# Nanobody variants against a KaiC-like domain-containing protein

The target is a KaiC-like domain-containing protein from Thermococcaceae.

Target sequence: MEMRKEMLFDVMDKTPFGDLVLIEDETSYGSVLVAYALLRYARERGMKIMIDDILDSLFLVKKHLEFFGIREDFSNAIVIKTGGKMDVGNVIRKIPLEPELVIYLSRYESLINEIFSIGEYINIILNPERLFAFVEKPTELYMVINFIQGFLGNKSRKAFYIIDKNIASTLKFNPIPELEGIATTVAYIRGENGKGKVTFGKTPFIELLDREFEISLEKVLQW

Starting nanobody sequence: QVQLQESGGGLVQPGSSLRLSCAASGFTFSEHFMHWVRQAPGKGPEWVSIILPNGNFFNYATSVKGRFSISRDNPSKTLYLQMNSLRPEDSAVYYCARKYDPDDPDYDPLGDNIYRGQGTQVTVSS

Folding the sequences together gives this model.
């Protein structure tokens, strides 16, 4: 079944503020598909959008969109950079990715608490597996997981975590099982022949659990 | 050293307008969120408005939404609050404010961690 614009936007409308949506990407371009679809949703609804750009993940999204003929500069997105060097969109803060995760998390917490005051927004967290690559012990894993869990129910945002499942599986401490426990929605994207196949492992919308949807950048471009 | 200096307050009649200014120095103004906070006699501080570093996003307390407008001029390191349709309940000392960064030397995890100036008095009376 092809994923229609109206169905996806209806699901996103019904997703409450305070929810965490985990998107497990097994493809080479699922981050591009999902980020662009969310950008289109935010624009059509007149919603603010904030992007957590981890180690230049947003630069890669932009370059891949260009390869598909889409010139997207992300000028309407608030961007927080975690490390990296390639600025894309409206970068309001750059936070160094420190080996001591507690320092990084403290800096991020101070910033995000101010952002909560701007009103409601869509939050895209690109490639959080890149942050989890710095976890060296179980206590650090649960430090980051508990930090993320602390934002559940915060009515300022709907949070979309787009994680590369293949890379996450190579980490010393794979965060996916813990993130699945936190998320209210878990979606899987598998790739075949330039198309994404989307299934749901966890969702408040029971009608989605036994369905497989097909999404392609070509179709999203026509929205 | 972080310094914030508010100005533009005064005594006005209900329905009047005032424009407050805040001159900032001692930090990279364009990299920080800025806030307006007010405090009426015998009451606690009340958050009024926030503006992002680049000025593109802002929000207001429900009590002032539609009447007040926050803006900033990063080259001149100046924050503004345009107050229209002033009411007696808007009477207060108005402060521009910036939160401490966790790395700031005076940061206190048990404190409120807000830099603010001396404030400017706004009095709205018939």
């Amino acid at each position: 079944m092809e994923m229609r614009k109206e169905m996806l936007f209806d699901v996103m409308d019904k997703t409450p503020f305070g929810d965490l949506v985990l998107i497990e990407d097994e493809t080479s371009y699922g981050s591009v598909l999902v980020a662009y679809a969310l950008l289109r949703y935010a624009r059509e609804r007149g919603m603010k959008i904030m992007i957590d750009d981890i180690l230049d993940s947003l630069f890669l999204v932009k370059k891949h969109l260009e390869f598909f003929g889409i010139r997207e500069d992300f000028s309407n997105a608030i961007v927080i950079k975690t490390g990296g060097k390639m600025d894309v969109g409206n970068v309001i803060r750059k936070i160094p990715l420190e080996p001591e995760l507690v320092i990084y998390l403290s800096r991020y917490e101070s910033l995000i608490n101010e952002i909560f005051s701007i009103g409601e927004y869509i939050n895209i967290i690109l490639n959080p597996e890149r942050l989890f690559a710095f976890v060296e012990k179980p206590t650090e894993l649960y430090m980051v997981i508990n930090f993320i869990q602390g934002f559940l129910g915060n009515k300022s945002r709907k949070a979309f975590y787009i994680i590369d499942k293949n890379i996450a599986s190579t980490l010393k401490f794979n965060p996916i099982p813990e993130l699945e426990g936190i998320a209210t929605t878990v979606a899987y994207i598998r790739g075949e022949n330039g198309k994404g196949k989307v299934t749901f492992g966890k969702t408040p919308f029971i009608e989605l659990l036994d369905r497989e949807f097909e999404i392609s950048l070509e179709k999203v471009l026509q929205w | 050293q972080v310094q914030l200096q508010e100005s533009g307050g005064g005594l006005v009649q209900p329905g009047s307008s005032l424009r407050l200014s805040c001159a900032a120095s001692g930090f990279t103004f364009s990299e920080h969120f800025m806030h307006w906070v007010r405090q009426a006699p015998g009451k606690g501080p009340e958050w009024v408005s926030i503006i992002l570093p680049n000025g593109n996003f802002f929000n207001y307390a429900t009590s002032v939404k539609g009447r007040f407008s926050i803006s900033r001029d990063n080259p001149s390191k100046t924050l503004y609050l345009q107050m229209n349709s002033l009411r007696p309940e808007d009477s207060a000392v108005y402060y521009c404010a910036r939160k401490y960064d966790p790395d700031d030397p005076d940061y206190d995890p048990l404190g409120d961690n807000i830099y603010r100036g001396q404030g400017t008095q706004v009095t709205v009376s018939s």

All structures and binding effects reported here are computed predictions, not measurements.

## N59L

In the binder's CDR2, N59 hydrogen-bonds to the backbone of target S117 and rests against target I118. The N59L form is predicted to perform worse than the starting design, which remains the current lead. No reliable pose emerges for the candidate. Leucine cannot make the hydrogen bond, which suggests that the site prefers asparagine's compact, polar amide.

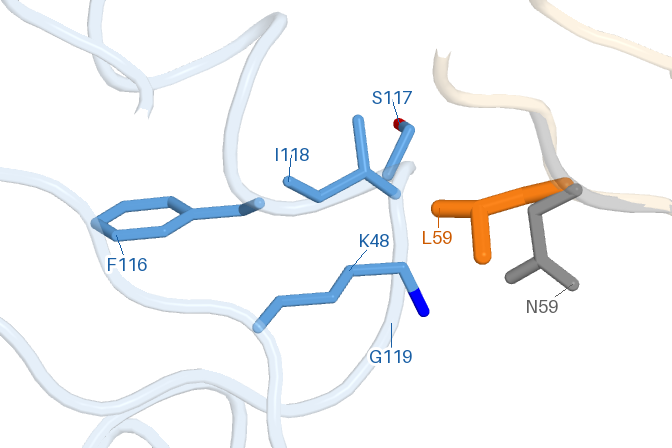
N59L overlaid on the earlier design's pose, with the old side chain in gray, the new one in orange, and target K48 and F116 to G119 in blue. These views use one predicted model apiece and draw its polar contacts as dashes; only those that persist from model to model count as bonds in the text.

## E31D

E31 in CDR1 forms a backbone hydrogen bond with target R93. Carrying E31D, the binder matches the current lead in predicted binding, and the mutation is not kept. D31 retains both the charge and the bond, probably because a backbone contact depends little on side-chain length.

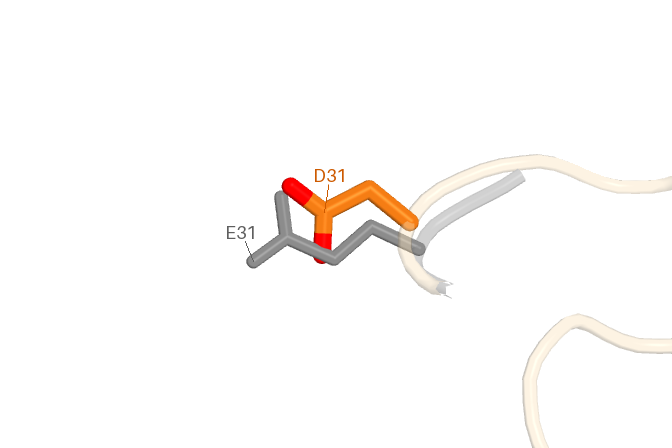
E31D, with no target residue near enough to be drawn.

## P102L

P102 in CDR3 lies against target helix residues S106 and S110. In the P102L variant, the modelled interaction is about as strong as before, and the lead is unchanged. Leucine only grazes those serines, while binder E31 loses its bond to target R93 and binder F57 leaves target K48. These contacts appear to contribute little.

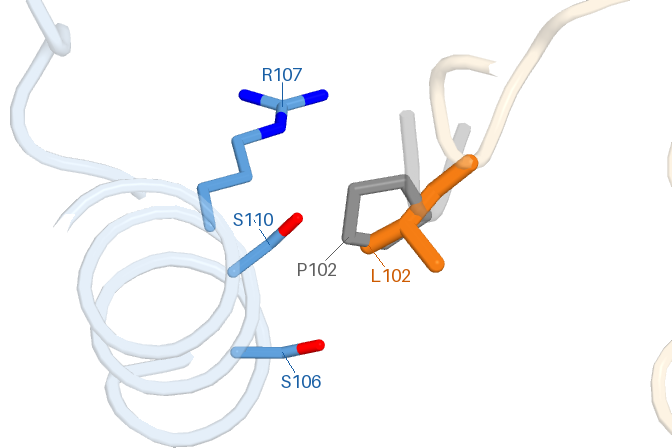
P102L beside target S106, R107 and S110.

## N56L

N56 in CDR2 makes only marginal contact with target loop residue N90. The N56L variant's predicted affinity rises far above that of the starting design, making it the current lead. L56 is no more engaged with N90, but the neighboring binder residue F57 gains contact with target N90 and loses target K48. Leucine may favor a better seating of CDR2, although the contacts do not explain so large a gain.

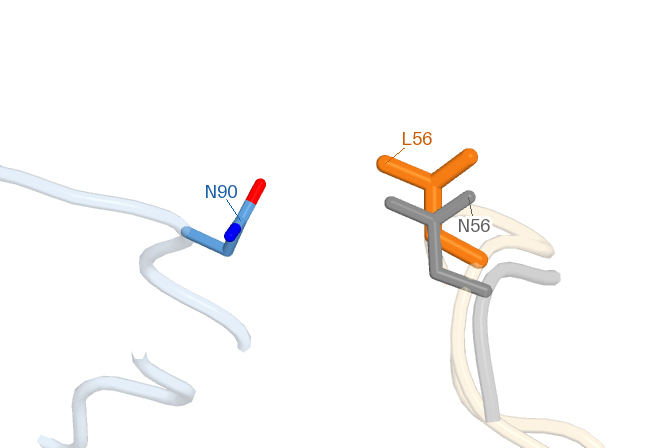
N56L beside target N90.

## D101K

D101 in CDR3 sits just within reach of target R93. Taken on its own, D101K appears neutral for computed binding and is not carried forward. K101 puts a positive charge near R93, binder E31 loses its bond to that arginine, and binder I50 gains contact with target I118. Any repulsion may be screened by solvent or offset by the added packing.

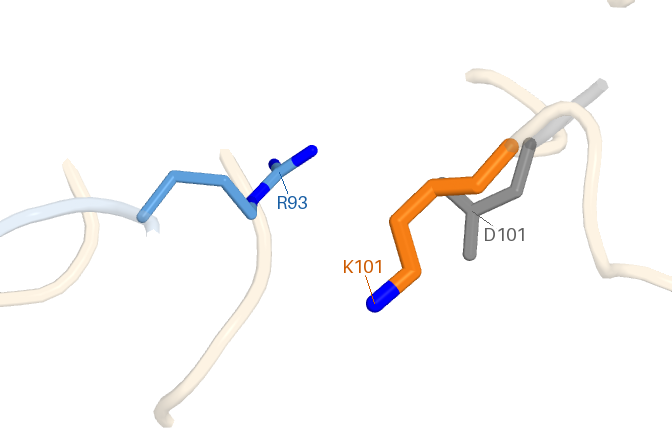
D101K beside target R93.

## F33W+D101S

F33 in CDR1 nestles among target I92, L111, E114 and I115, whereas binder D101 only brushes target R93. Calculations indicate that F33W+D101S strongly disfavors complex formation relative to the current lead, and the pair is dropped. The candidate cannot be placed on the target with confidence. Tryptophan may be too bulky for this largely hydrophobic patch, but its effect cannot be separated from that of D101S.

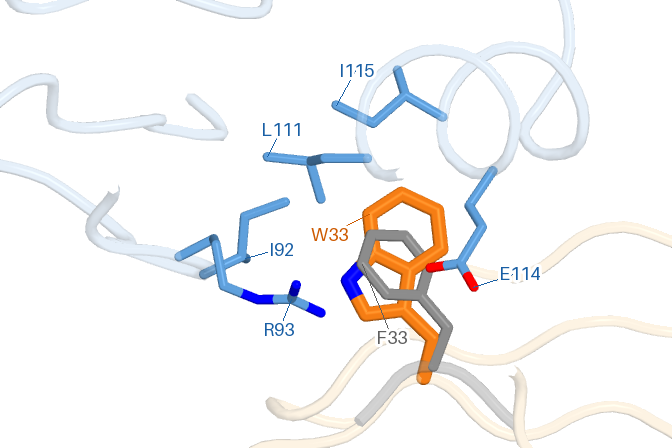
F33W among target I92, R93, L111, E114 and I115.

## P53I

P53 in CDR2 contacts target I92. The P53I form is predicted to perform better than the current lead, so N56L+P53I takes its place. I53 still meets I92, while binder H35 gains packing against target E114 and binder I50 against target I118. The bond from binder E31 to target R93 is lost. Replacing the rigid proline may let CDR2 settle against the target helix while keeping a hydrophobic partner for I92.

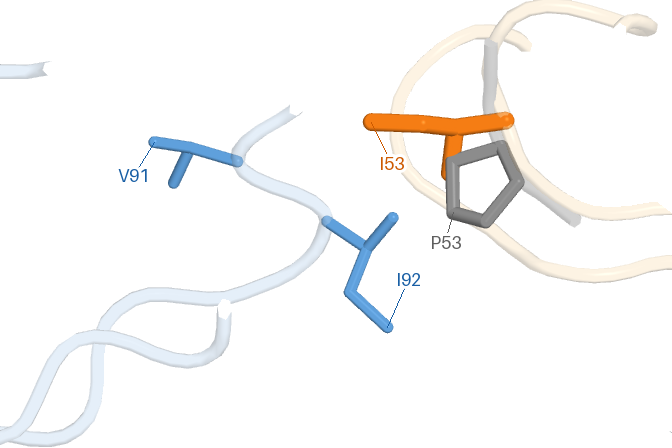
P53I beside target V91 and I92.

## F33R

This candidate places arginine in CDR1, where F33 contacts target I92, L111, E114 and I115. Carrying F33R, the binder is expected to interact far more weakly than the current lead, which is retained. No dependable pose is obtained. Although target E114 offers an opposite charge, burying arginine among aliphatic side chains probably costs more than a salt bridge could repay.

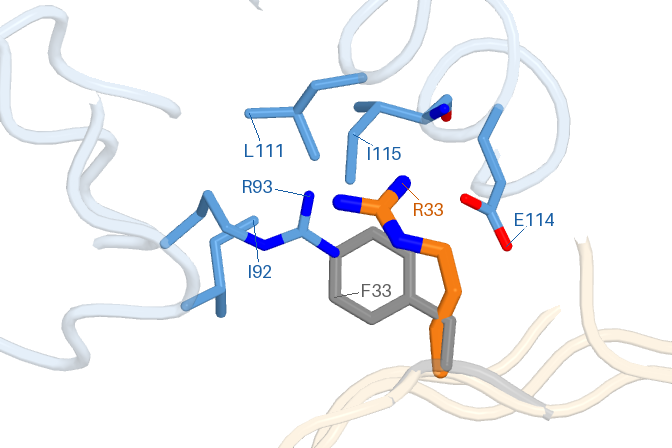
F33R overlaid on the earlier design's pose, with target I92, R93, L111, E114 and I115.

## I50H

I50 in CDR2 sits against target helix residues E114, S117 and I118. In the I50H variant, the predicted interaction is greatly weakened, and isoleucine stays. H50 keeps only the I118 contact, and binder L52 loses its own contact with that residue. A flat, polar imidazole likely fits this surface less well than an aliphatic side chain and disturbs the neighboring packing.

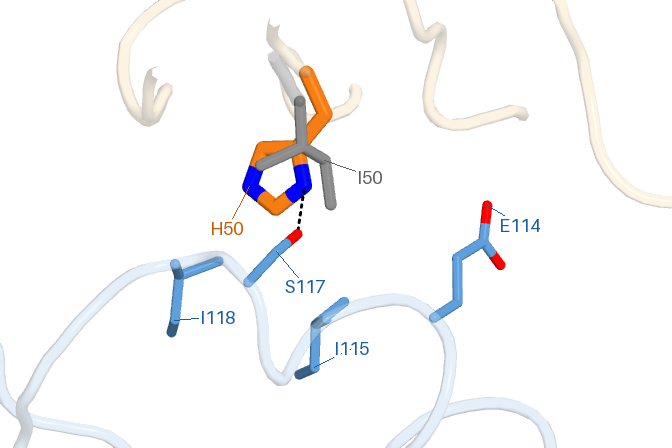
I50H beside target E114, I115, S117 and I118.

## N59I

Binder N59 in the current lead still bonds to the target S117 backbone and contacts target I118. The N59I variant's computed affinity sinks far below the lead's, and the mutation is discarded. Its binding geometry is uncertain. Like leucine, isoleucine is branched and nonpolar, so it probably reproduces neither the shape nor the hydrogen bonding of the amide.

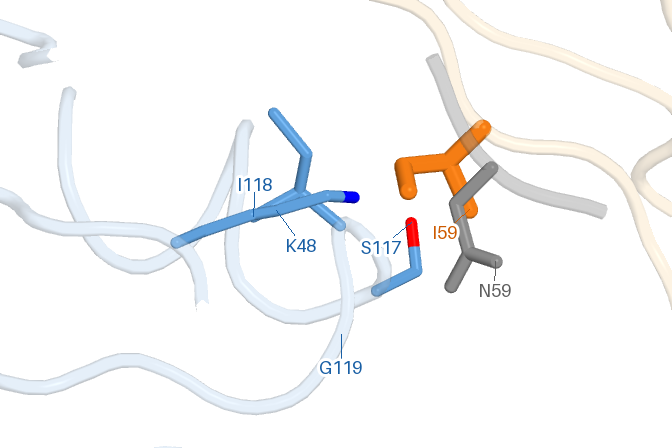
N59I beside target K48, S117, I118 and G119.

## N59T+P102G

This candidate changes both binder N59, the partner of target S117 and I118, and binder P102, which now rests on target S110. Taken together, the mutations appear to disfavor modelled binding strongly, and neither is kept. No trustworthy pose results. Threonine may be too short to reach the target backbone, and glycine may loosen CDR3, but neither effect is isolated.

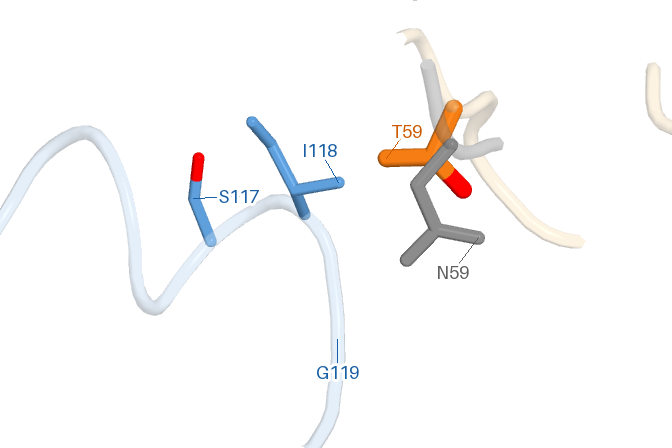
N59T beside target S117, I118 and G119.

## F58Y

F58 in CDR2 lightly touches target K48 and I118. Calculations indicate that F58Y is roughly neutral toward complex formation, leaving the current lead in place. Y58 makes the same slight contacts, suggesting that this peripheral position has room for a hydroxyl but gains nothing from it.

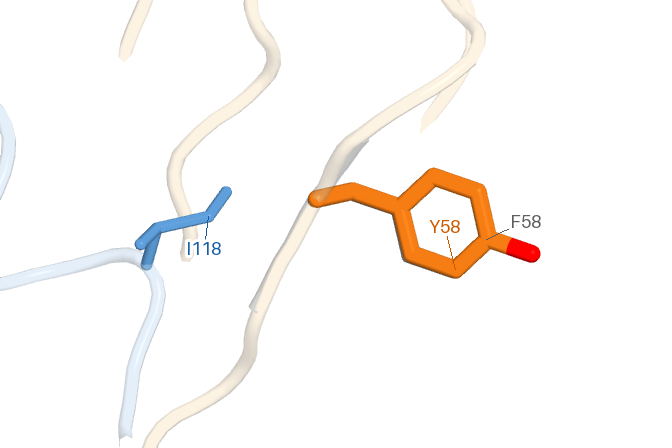
F58Y beside target I118.

## I50L+F58Y

Here the mutation of binder F58, near target K48 and I118, accompanies one of binder I50, which contacts target E114, S117 and I118. The I50L+F58Y form is predicted to perform on a par with the current lead and is not adopted. L50 keeps S117 and I118 but loses E114, Y58 stays peripheral, and binder F57 gains contact with target N76. Since F58Y alone is neutral, leucine seems an adequate substitute at position 50, where aliphatic character may matter more than reaching E114.

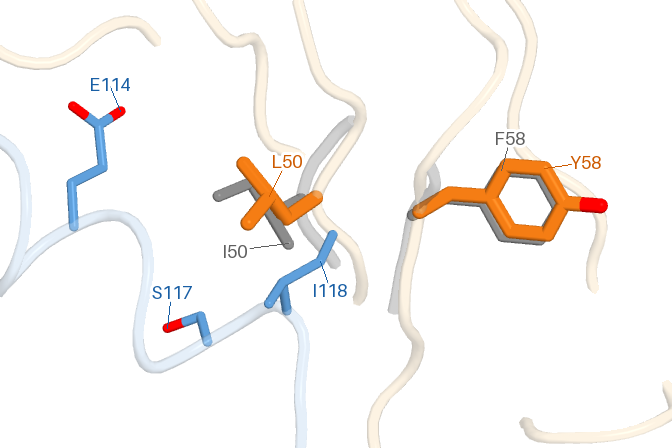
I50L+F58Y with target E114, S117 and I118.

## N59H

Histidine replaces binder N59 at its contact with the target S117 backbone and I118. Carrying N59H, the binder forms a far weaker predicted interaction than the current lead, so asparagine is retained. H59 keeps the hydrogen bond and lies against target S117, I118 and G119. However, binder H35 loses its packing with target E114, and binder I50 loses target S117 and I118. The larger ring may push these residues off the helix, so the hydrogen bond alone seems insufficient.

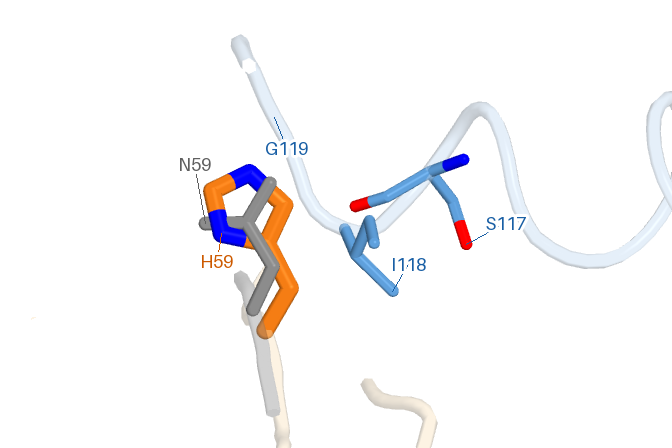
N59H beside target S117, I118 and G119.

## F57T+Y100R

F57 in CDR2 leans on target I78 and N90, while Y100 in CDR3 has no persistent target contact. In the F57T+Y100R variant, the modelled interaction is strengthened, and the candidate becomes the current lead. T57 contacts target K48 and I118 instead, and R100 just reaches target S110. The smaller threonine may fit closer to the end of the helix, and arginine may add favorable electrostatics, but neither mutation can be credited alone.

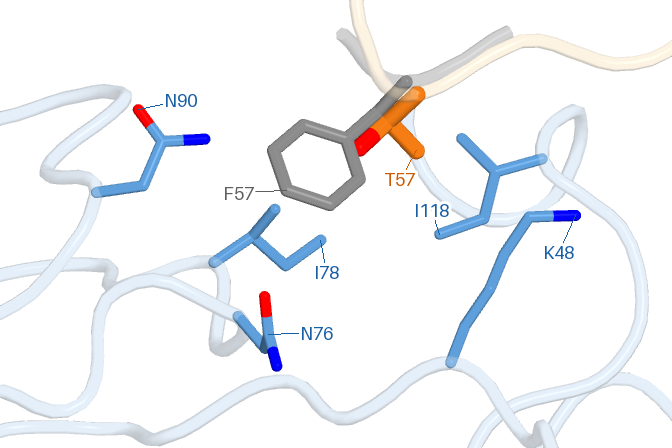
F57T with target K48, N76, I78, N90 and I118.

## Resulting design and interface preferences

The highest-ranked design carries P53I+N56L+F57T+Y100R. It has a confidently modelled interface and is predicted to bind far better than the starting design.

Final sequence: QVQLQESGGGLVQPGSSLRLSCAASGFTFSEHFMHWVRQAPGKGPEWVSIILINGLTFNYATSVKGRFSISRDNPSKTLYLQMNSLRPEDSAVYYCARKRDPDDPDYDPLGDNIYRGQGTQVTVSS

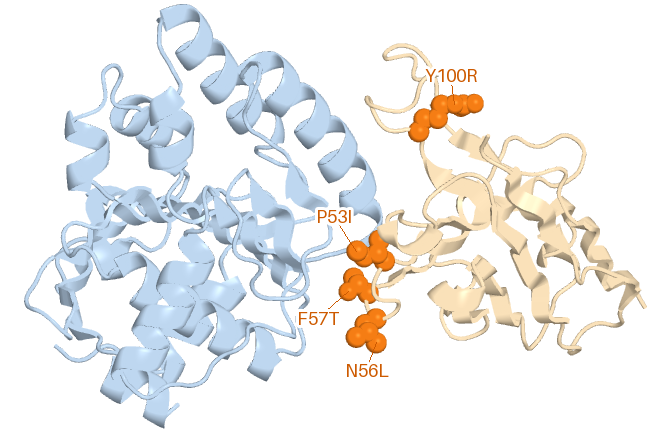
The final complex, with the target in pale blue, the binder in pale orange and side chains that differ from the start as orange spheres.

The predictions favor a binder that covers target I92 and the helix face from L111 to I118 with well-fitted hydrophobic side chains. On the binder, this means phenylalanine at 33, isoleucine or leucine at 50, and isoleucine rather than proline at 53. Leucine is strongly favored over asparagine at 56 despite little direct contact, and T57 and R100 are favored as a pair. At 59, asparagine outranks every replacement tried, apparently because it bonds to the target S117 backbone without crowding its neighbors.

The model also has binder H35 and K99 engaging target E114, binder L52 against target I92 and I118, and a salt bridge from binder D103 to target R107, although no candidate tests these positions. Binder positions 31, 58, 101 and 102 tolerate the single mutations tried, without benefit. The predictions argue against charge, and possibly extra bulk, at 33, a polar ring at 50, and nonpolar or larger side chains at 59.